Researcher: Which surface of segregation and condensation protein B, from Fructilactobacillus fructivorans, does this 68-residue minibinder cover?

The target: MNLMAEIEALLYVSGDAGMTIKQLMKLTSKSESEVQREVDALKKRYASTQFGLCILQNGDIIHMSTKREYADVVQKFVKADDDLLTQSALETLTIIAYKQPVTRIEVDNVRGVNSSISIRNLLTQNLIKVNGEKNEPGKPKLYGTTDLFLSAFNLEKIDDLPELDEGKDPKDYVQIFDDEMKPLEDQ

The starting binder: PTRFEKMIEKRLKSDNKEIRRTAQELKNAYEGWKKARKSGDKKEAKKLRGRMELIFDTLALAIIQAKR

In silico complex, binder last:
Amino acid sequence: MNLMAEIEALLYVSGDAGMTIKQLMKLTSKSESEVQREVDALKKRYASTQFGLCILQNGDIIHMSTKREYADVVQKFVKADDDLLTQSALETLTIIAYKQPVTRIEVDNVRGVNSSISIRNLLTQNLIKVNGEKNEPGKPKLYGTTDLFLSAFNLEKIDDLPELDEGKDPKDYVQIFDDEMKPLEDQ
Amino acid sequence: PTRFEKMIEKRLKSDNKEIRRTAQELKNAYEGWKKARKSGDKKEAKKLRGRMELIFDTLALAIIQAKR
Repeated sequence: MNLMAEIEALLYVSGDAGMTIKQLMKLTSKSESEVQREVDALKKRYASTQFGLCILQNGDIIHMSTKREYADVVQKFVKADDDLLTQSALETLTIIAYKQPVTRIEVDNVRGVNSSISIRNLLTQNLIKVNGEKNEPGKPKLYGTTDLFLSAFNLEKIDDLPELDEGKDPKDYVQIFDDEMKPLEDQ
Repeated sequence: PTRFEKMIEKRLKSDNKEIRRTAQELKNAYEGWKKARKSGDKKEAKKLRGRMELIFDTLALAIIQAKR
């Protein structure tokens, strides 16, 4: 019980970055099996419909996030500051979501314009984060999406984004929208 | 009109502001691409084809956001 609460507090404080099992072991002075058991118990506890939060594990990183069921209210929060991401910010977010991890220069190359302001806005809105540095002169930052992005865009995981084939004519991909246009009448 | 053009016109009428705006950007890039192709401006056509690819992906993201 105390270990579960310690893990919960650590996951809350760590935010989107989350914690690995090894980090939790070090901070709590407990074995891997003890930590994993309590993480699993915490996941089950948050599965109750009375909670808006859940515990997710992406690879070896464990973090706390909002449940998909509350994406509507989360979207309202994301959009409360008069809106809509600008078109520039939405385009920048799209590139990061599909090509992450990416540097600003790599984003600029796709957009043909400077994306510094768009990236700053997306960081401020917590839709993207710094995932590391690219190993080249200048050590430019690498950007990726956050769990708030997943909630705000109604995704359970980043792999839920439609796979798109670079260089193919968009006119050949229009069918990805077909499910919205054709109800399930013949089952 | 092509299926692609019909899709753009549908999204221009969306209740969602981001979808409408993105559809307009896609339409603008598409019309510019057609003009560049017709005039033989290969550099501009390549640039606009890349922009169409980006905006199409952006539209997909906006639609996914609105679906759930």

Modeller: A largely helical surface, including target L90, E91, T94, I95 and F153, plus the loop around P162 and the helix bearing F177. All structures and outcomes here are predictions, with no binding measurements behind them.

Researcher: Binder L54, in helix 3, rests against target E91 and I95. Is L54V favourable?

Modeller: No, predicted binding is far weaker. No reliable pose emerges, perhaps because valine's shorter, beta-branched shape fits poorly.

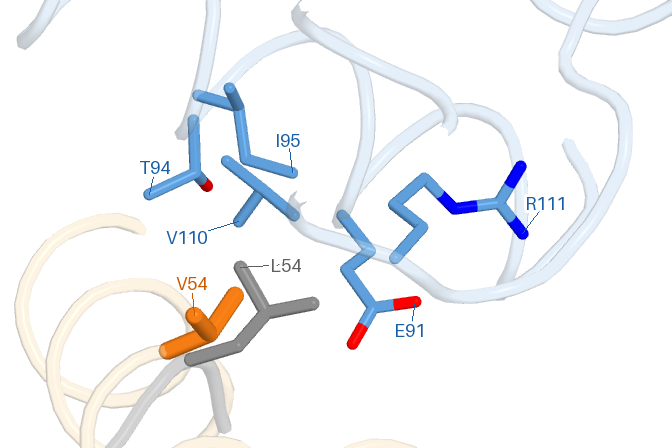
L54V, with the old side chain gray, the new one orange, and target E91, T94 and I95 in blue. Throughout, dashed lines are the polar contacts of just the one model drawn; only those that persist from model to model count as bonds in the text.

Researcher: Binder Q65 touches target F153, and its backbone hydrogen-bonds to Q75 and N154. What's the verdict on Q65A?

Modeller: Favourable: predicted binding improves, making this the running best. Alanine keeps the F153 contact and the N154 bond, so the long polar side chain seems dispensable.

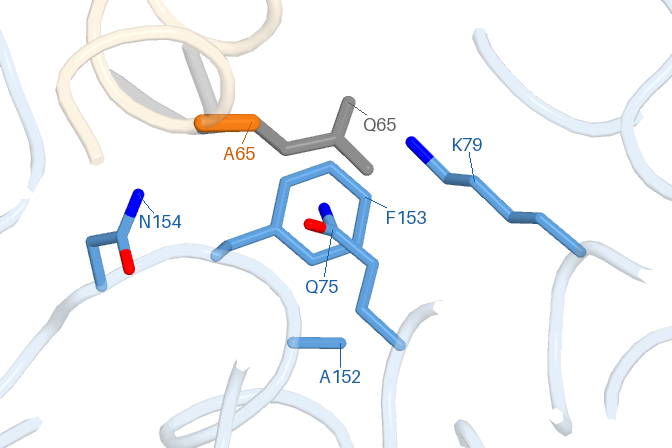
Q65A beside target Q75, F153 and N154.

Researcher: Back at the leucine against target E91 and I95, does L54I gain affinity?

Modeller: No, modelled affinity falls sharply. Isoleucine keeps those partners and reaches target V110, but the binder shifts. Being hydrophobic appears insufficient without leucine's shape.

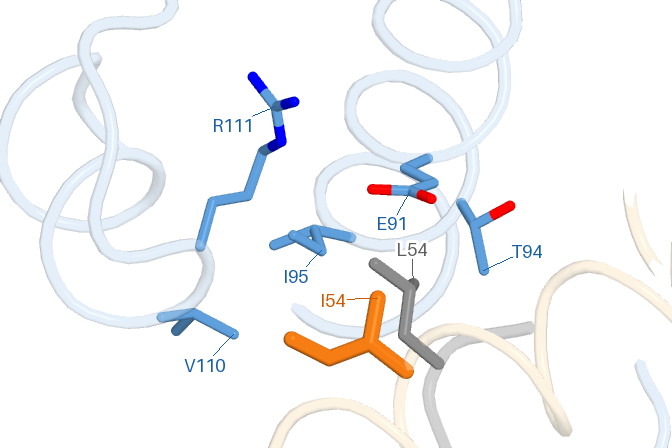
L54I beside target E91, I95 and V110.

Researcher: Binder R51 forms a salt bridge with target E91, while the binder's terminal R68 has no lasting partner. Is R51H with R68Y favourable?

Modeller: No, expected binding is much weaker, with no dependable pose. Losing the salt bridge could explain it, but neither change is isolated.

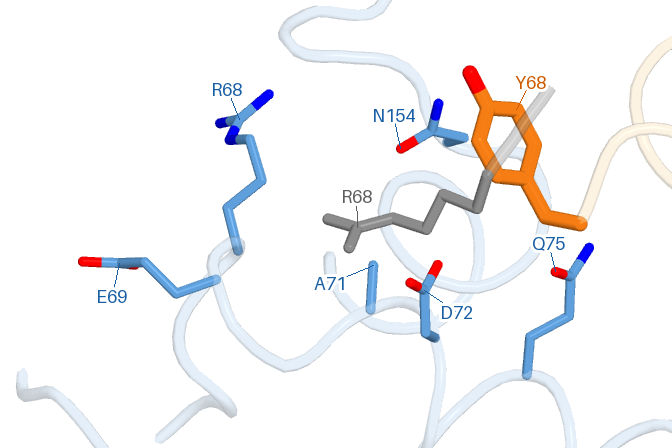
Binder R68Y near target D72, Q75 and N154.

Researcher: What's the verdict on R11Y, at a helix 1 position with no consistent target contact?

Modeller: Neutral: predicted binding is about the same. Tyrosine finds no partner either, and arginine stays.

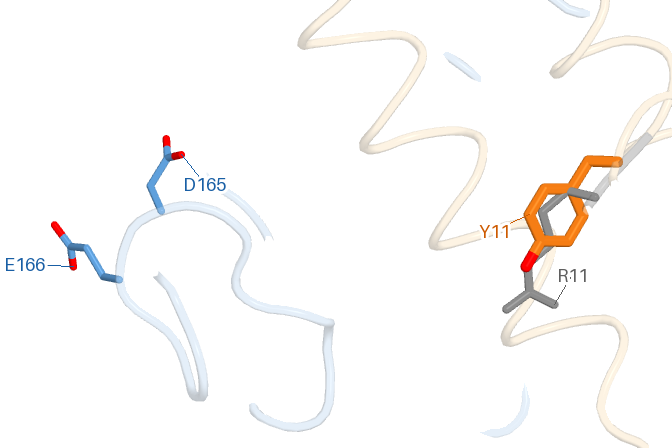
R11Y near target D165 and E166.

Researcher: Binder A60 lies against target P162, E163 and L164. Does A60W together with R11Y gain affinity?

Modeller: No, computed affinity drops. Tryptophan meets target P162, I176 and F177, while tyrosine grazes F177 and M181. The binder shifts, and its T58 stops packing against target T94. Since R11Y alone is neutral, tryptophan's bulk is the likelier cause.

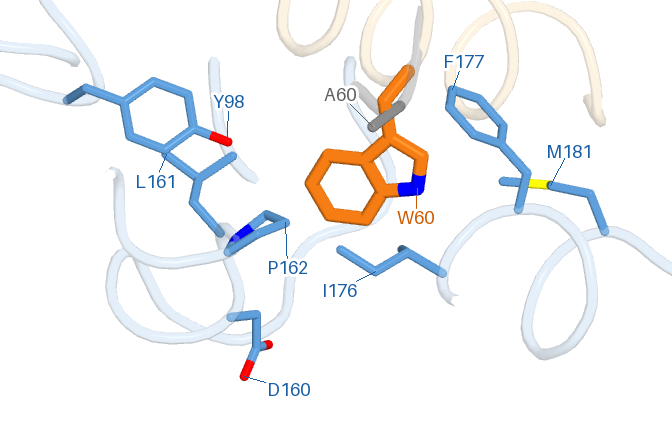
A60W beside target P162, I176 and F177.

Researcher: Binder R49 pairs with target D178, and binder L59 touches target L164. Is R49Y with L59P favourable?

Modeller: No, predicted binding is far worse, and the binder's placement becomes uncertain. Proline may break helix 3 and tyrosine removes a charge, but their effects can't be separated.

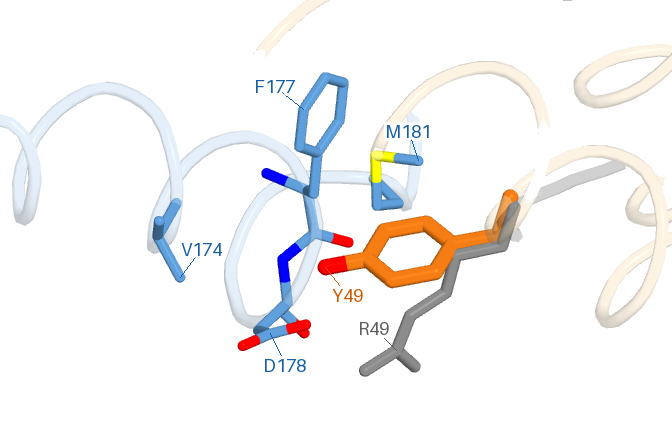
R49Y laid onto the earlier pose, near target F177 and D178.

Researcher: What's the verdict on L54R, again replacing the leucine against target E91 and I95?

Modeller: Unfavourable, with much weaker modelled binding. No convincing pose forms. Despite the nearby glutamate, a long charged side chain probably cannot reproduce leucine's fit.

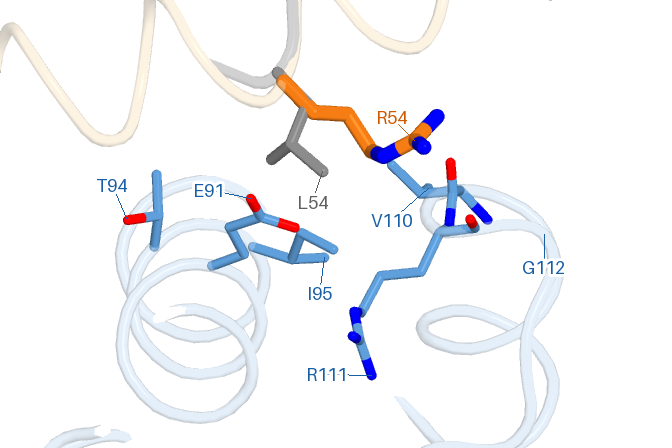
L54R laid onto the earlier pose, near target E91, I95 and R111.

Researcher: Binder L61 nestles against target T94, F149 and F153. Does L61Y gain affinity?

Modeller: No, predicted affinity falls steeply, leaving no reliable pose. This mostly hydrophobic site probably lacks room for a ring and its hydroxyl.

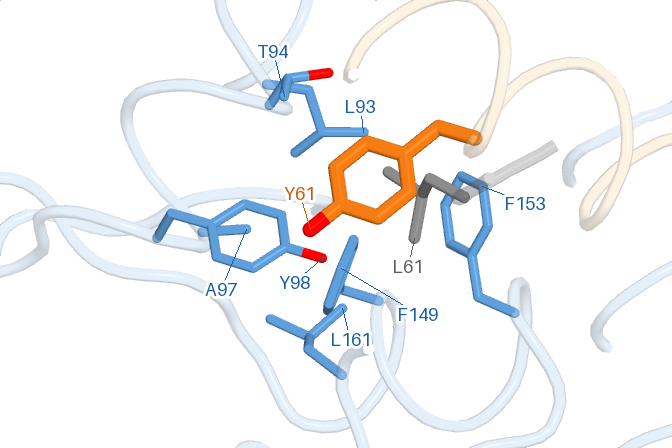
L61Y beside target T94, F149 and F153.

Researcher: Binder F4, in helix 1, touches target F177. Is F4L favourable?

Modeller: Yes, predicted binding improves, and F4L joins Q65A in the running best. Leucine meets target V174, while binder M7 packs against target F177 and binder R11 hydrogen-bonds to that residue's backbone. The smaller side chain may let helix 1 settle differently.

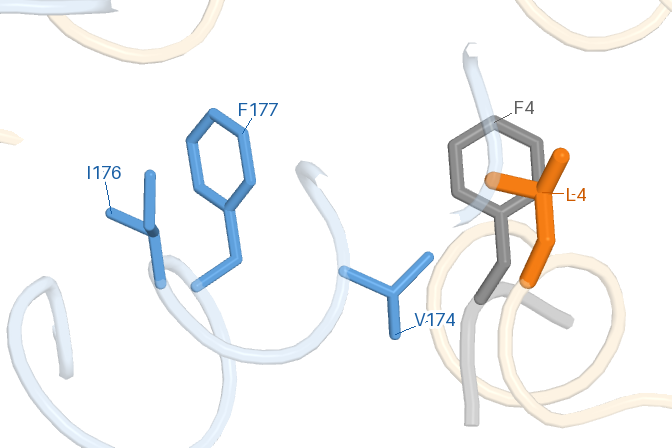
F4L beside target V174, I176 and F177.

Researcher: Binder T58 sits against target L90, E91 and T94, hydrogen-bonding to T94. What's the verdict on T58R?

Modeller: Strongly unfavourable for predicted binding. There is no dependable pose, likely because arginine overfills a snug site.

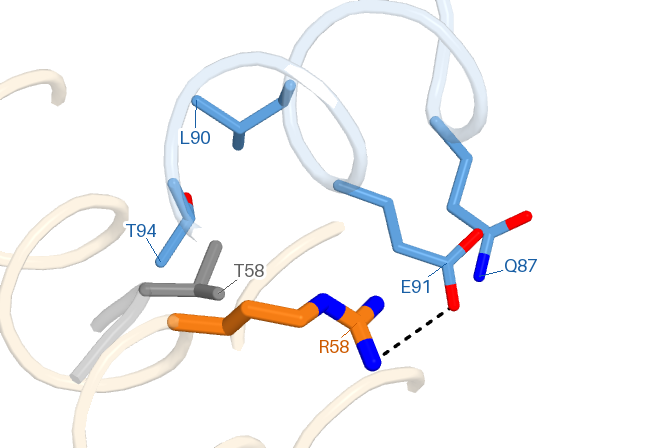
T58R beside target L90, E91 and T94.

Researcher: Binder K6 makes no lasting target contact. Does K6Q gain affinity?

Modeller: No, computed affinity declines. Glutamine has no partner either, yet the pose shifts and helix 1 loses contacts with target V174 and F177. Local contacts don't explain why.

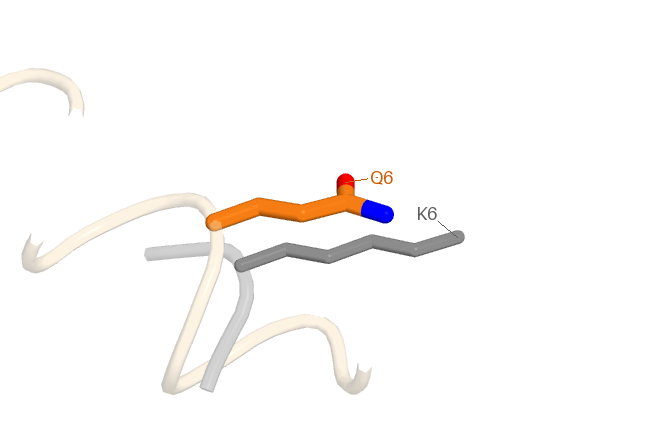
K6Q, with no target residue close enough to draw.

Researcher: Binder F56 lies against target P170, Y173 and F177. Is F56Q favourable?

Modeller: No, expected binding weakens. In a shifted pose, glutamine keeps target Y173 and hydrogen-bonds to the V174 backbone, which apparently doesn't repay the lost aromatic packing.

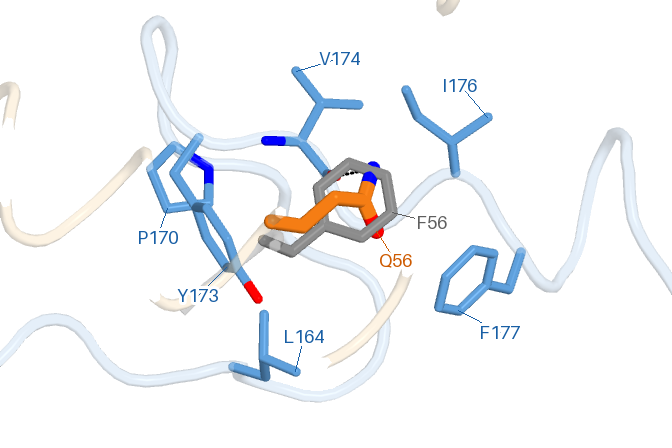
F56Q beside target Y173, V174 and F177.

Researcher: What's the verdict on L4V, at the leucine touching target V174?

Modeller: Neutral: modelled binding hardly changes, so leucine stays. Valine touches target P170, K171 and V174, suggesting that either aliphatic residue suits this position.

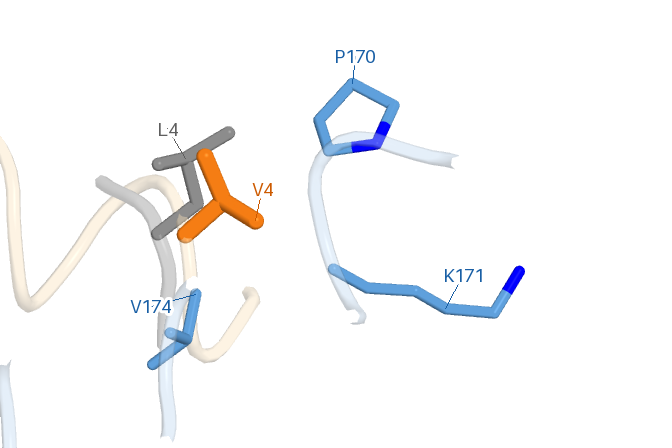
L4V beside target P170, K171 and V174.

Researcher: Does T58N gain affinity, replacing the threonine hydrogen-bonded to target T94?

Modeller: No, predicted affinity is far lower, with no trustworthy pose. With arginine also disfavoured, the site seems to need threonine's compact pairing of methyl and hydroxyl.

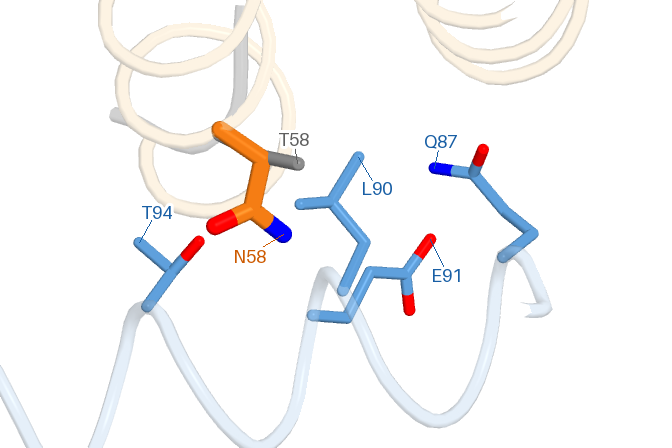
T58N laid onto the earlier pose, near target L90, E91 and T94.

Researcher: Binder W33 touches target P170, and binder R68 now forms a salt bridge with target D72. Is W33P with R68D favourable?

Modeller: No, computed binding is much weaker. Neither new residue holds a target contact. Proline may distort helix 2 and aspartate may repel D72; either could contribute.

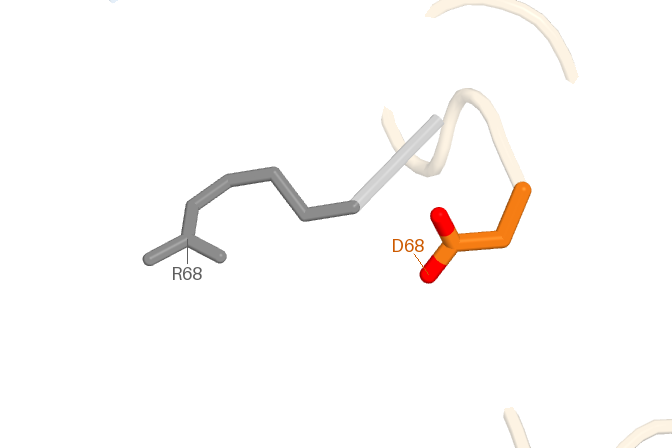
R68D, with the old binder laid onto the new pose and no target residue close enough to draw.

Researcher: Binder I55 has no regular target partner, while I64 touches target P162 and hydrogen-bonds through its backbone to N154. What's the verdict on I55L with I64N?

Modeller: Favourable: predicted binding improves, and both enter the running best. Leucine reaches target E91, while asparagine keeps P162 and hydrogen-bonds to the backbone of F153 and N154. The pose shifts, pairing binder R11 with target E166. Added packing and hydrogen bonding may both help, but neither change can take sole credit.

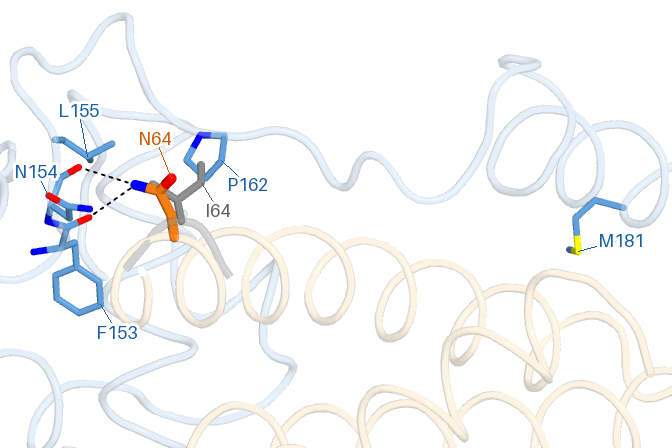
I64N beside target F153, N154 and P162.

Researcher: Binder F56 now contacts target L164, Y173 and F177. Does F56W gain affinity?

Modeller: No, predicted affinity is essentially unchanged, so phenylalanine stays. Tryptophan keeps only L164 of those partners; backbone hydrogen bonds gained with target N154 may compensate.

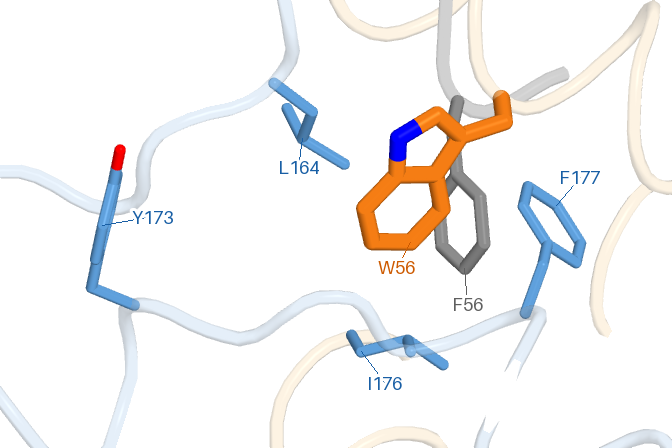
F56W beside target L164, Y173 and F177.

Researcher: Which design is best overall?

Modeller: The variant carrying F4L, I55L, I64N and Q65A, which has a confidently modelled interface and is predicted to bind far better than the start.

Its sequence: PTRLEKMIEKRLKSDNKEIRRTAQELKNAYEGWKKARKSGDKKEAKKLRGRMELLFDTLALAINAAKR

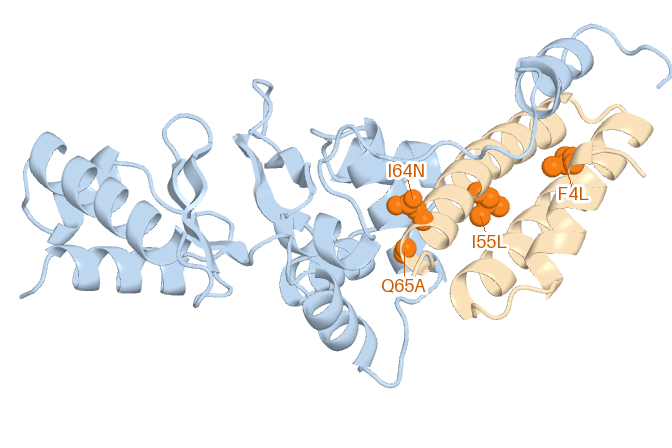
The final complex, with the target pale blue, the binder pale orange, and side chains that differ from the start as orange spheres.

Researcher: What does this target want from a binder?

Modeller: The predictions favour a closely fitted helix 3: leucine at 54 against target T94 and I95, threonine at 58 hydrogen-bonded to T94, and leucine at 61 against F149 and F153. They also favour an aromatic residue at binder position 56, alanine at 65, and leucine or valine at 4.

Paired changes give less certain support to binder R51 and L55 beside target E91, a small residue at 60, and asparagine at 64 against the target's backbone. The predictions argue against reshaping 54 or 58, enlarging 61 and, more tentatively, putting proline into the binder's helices.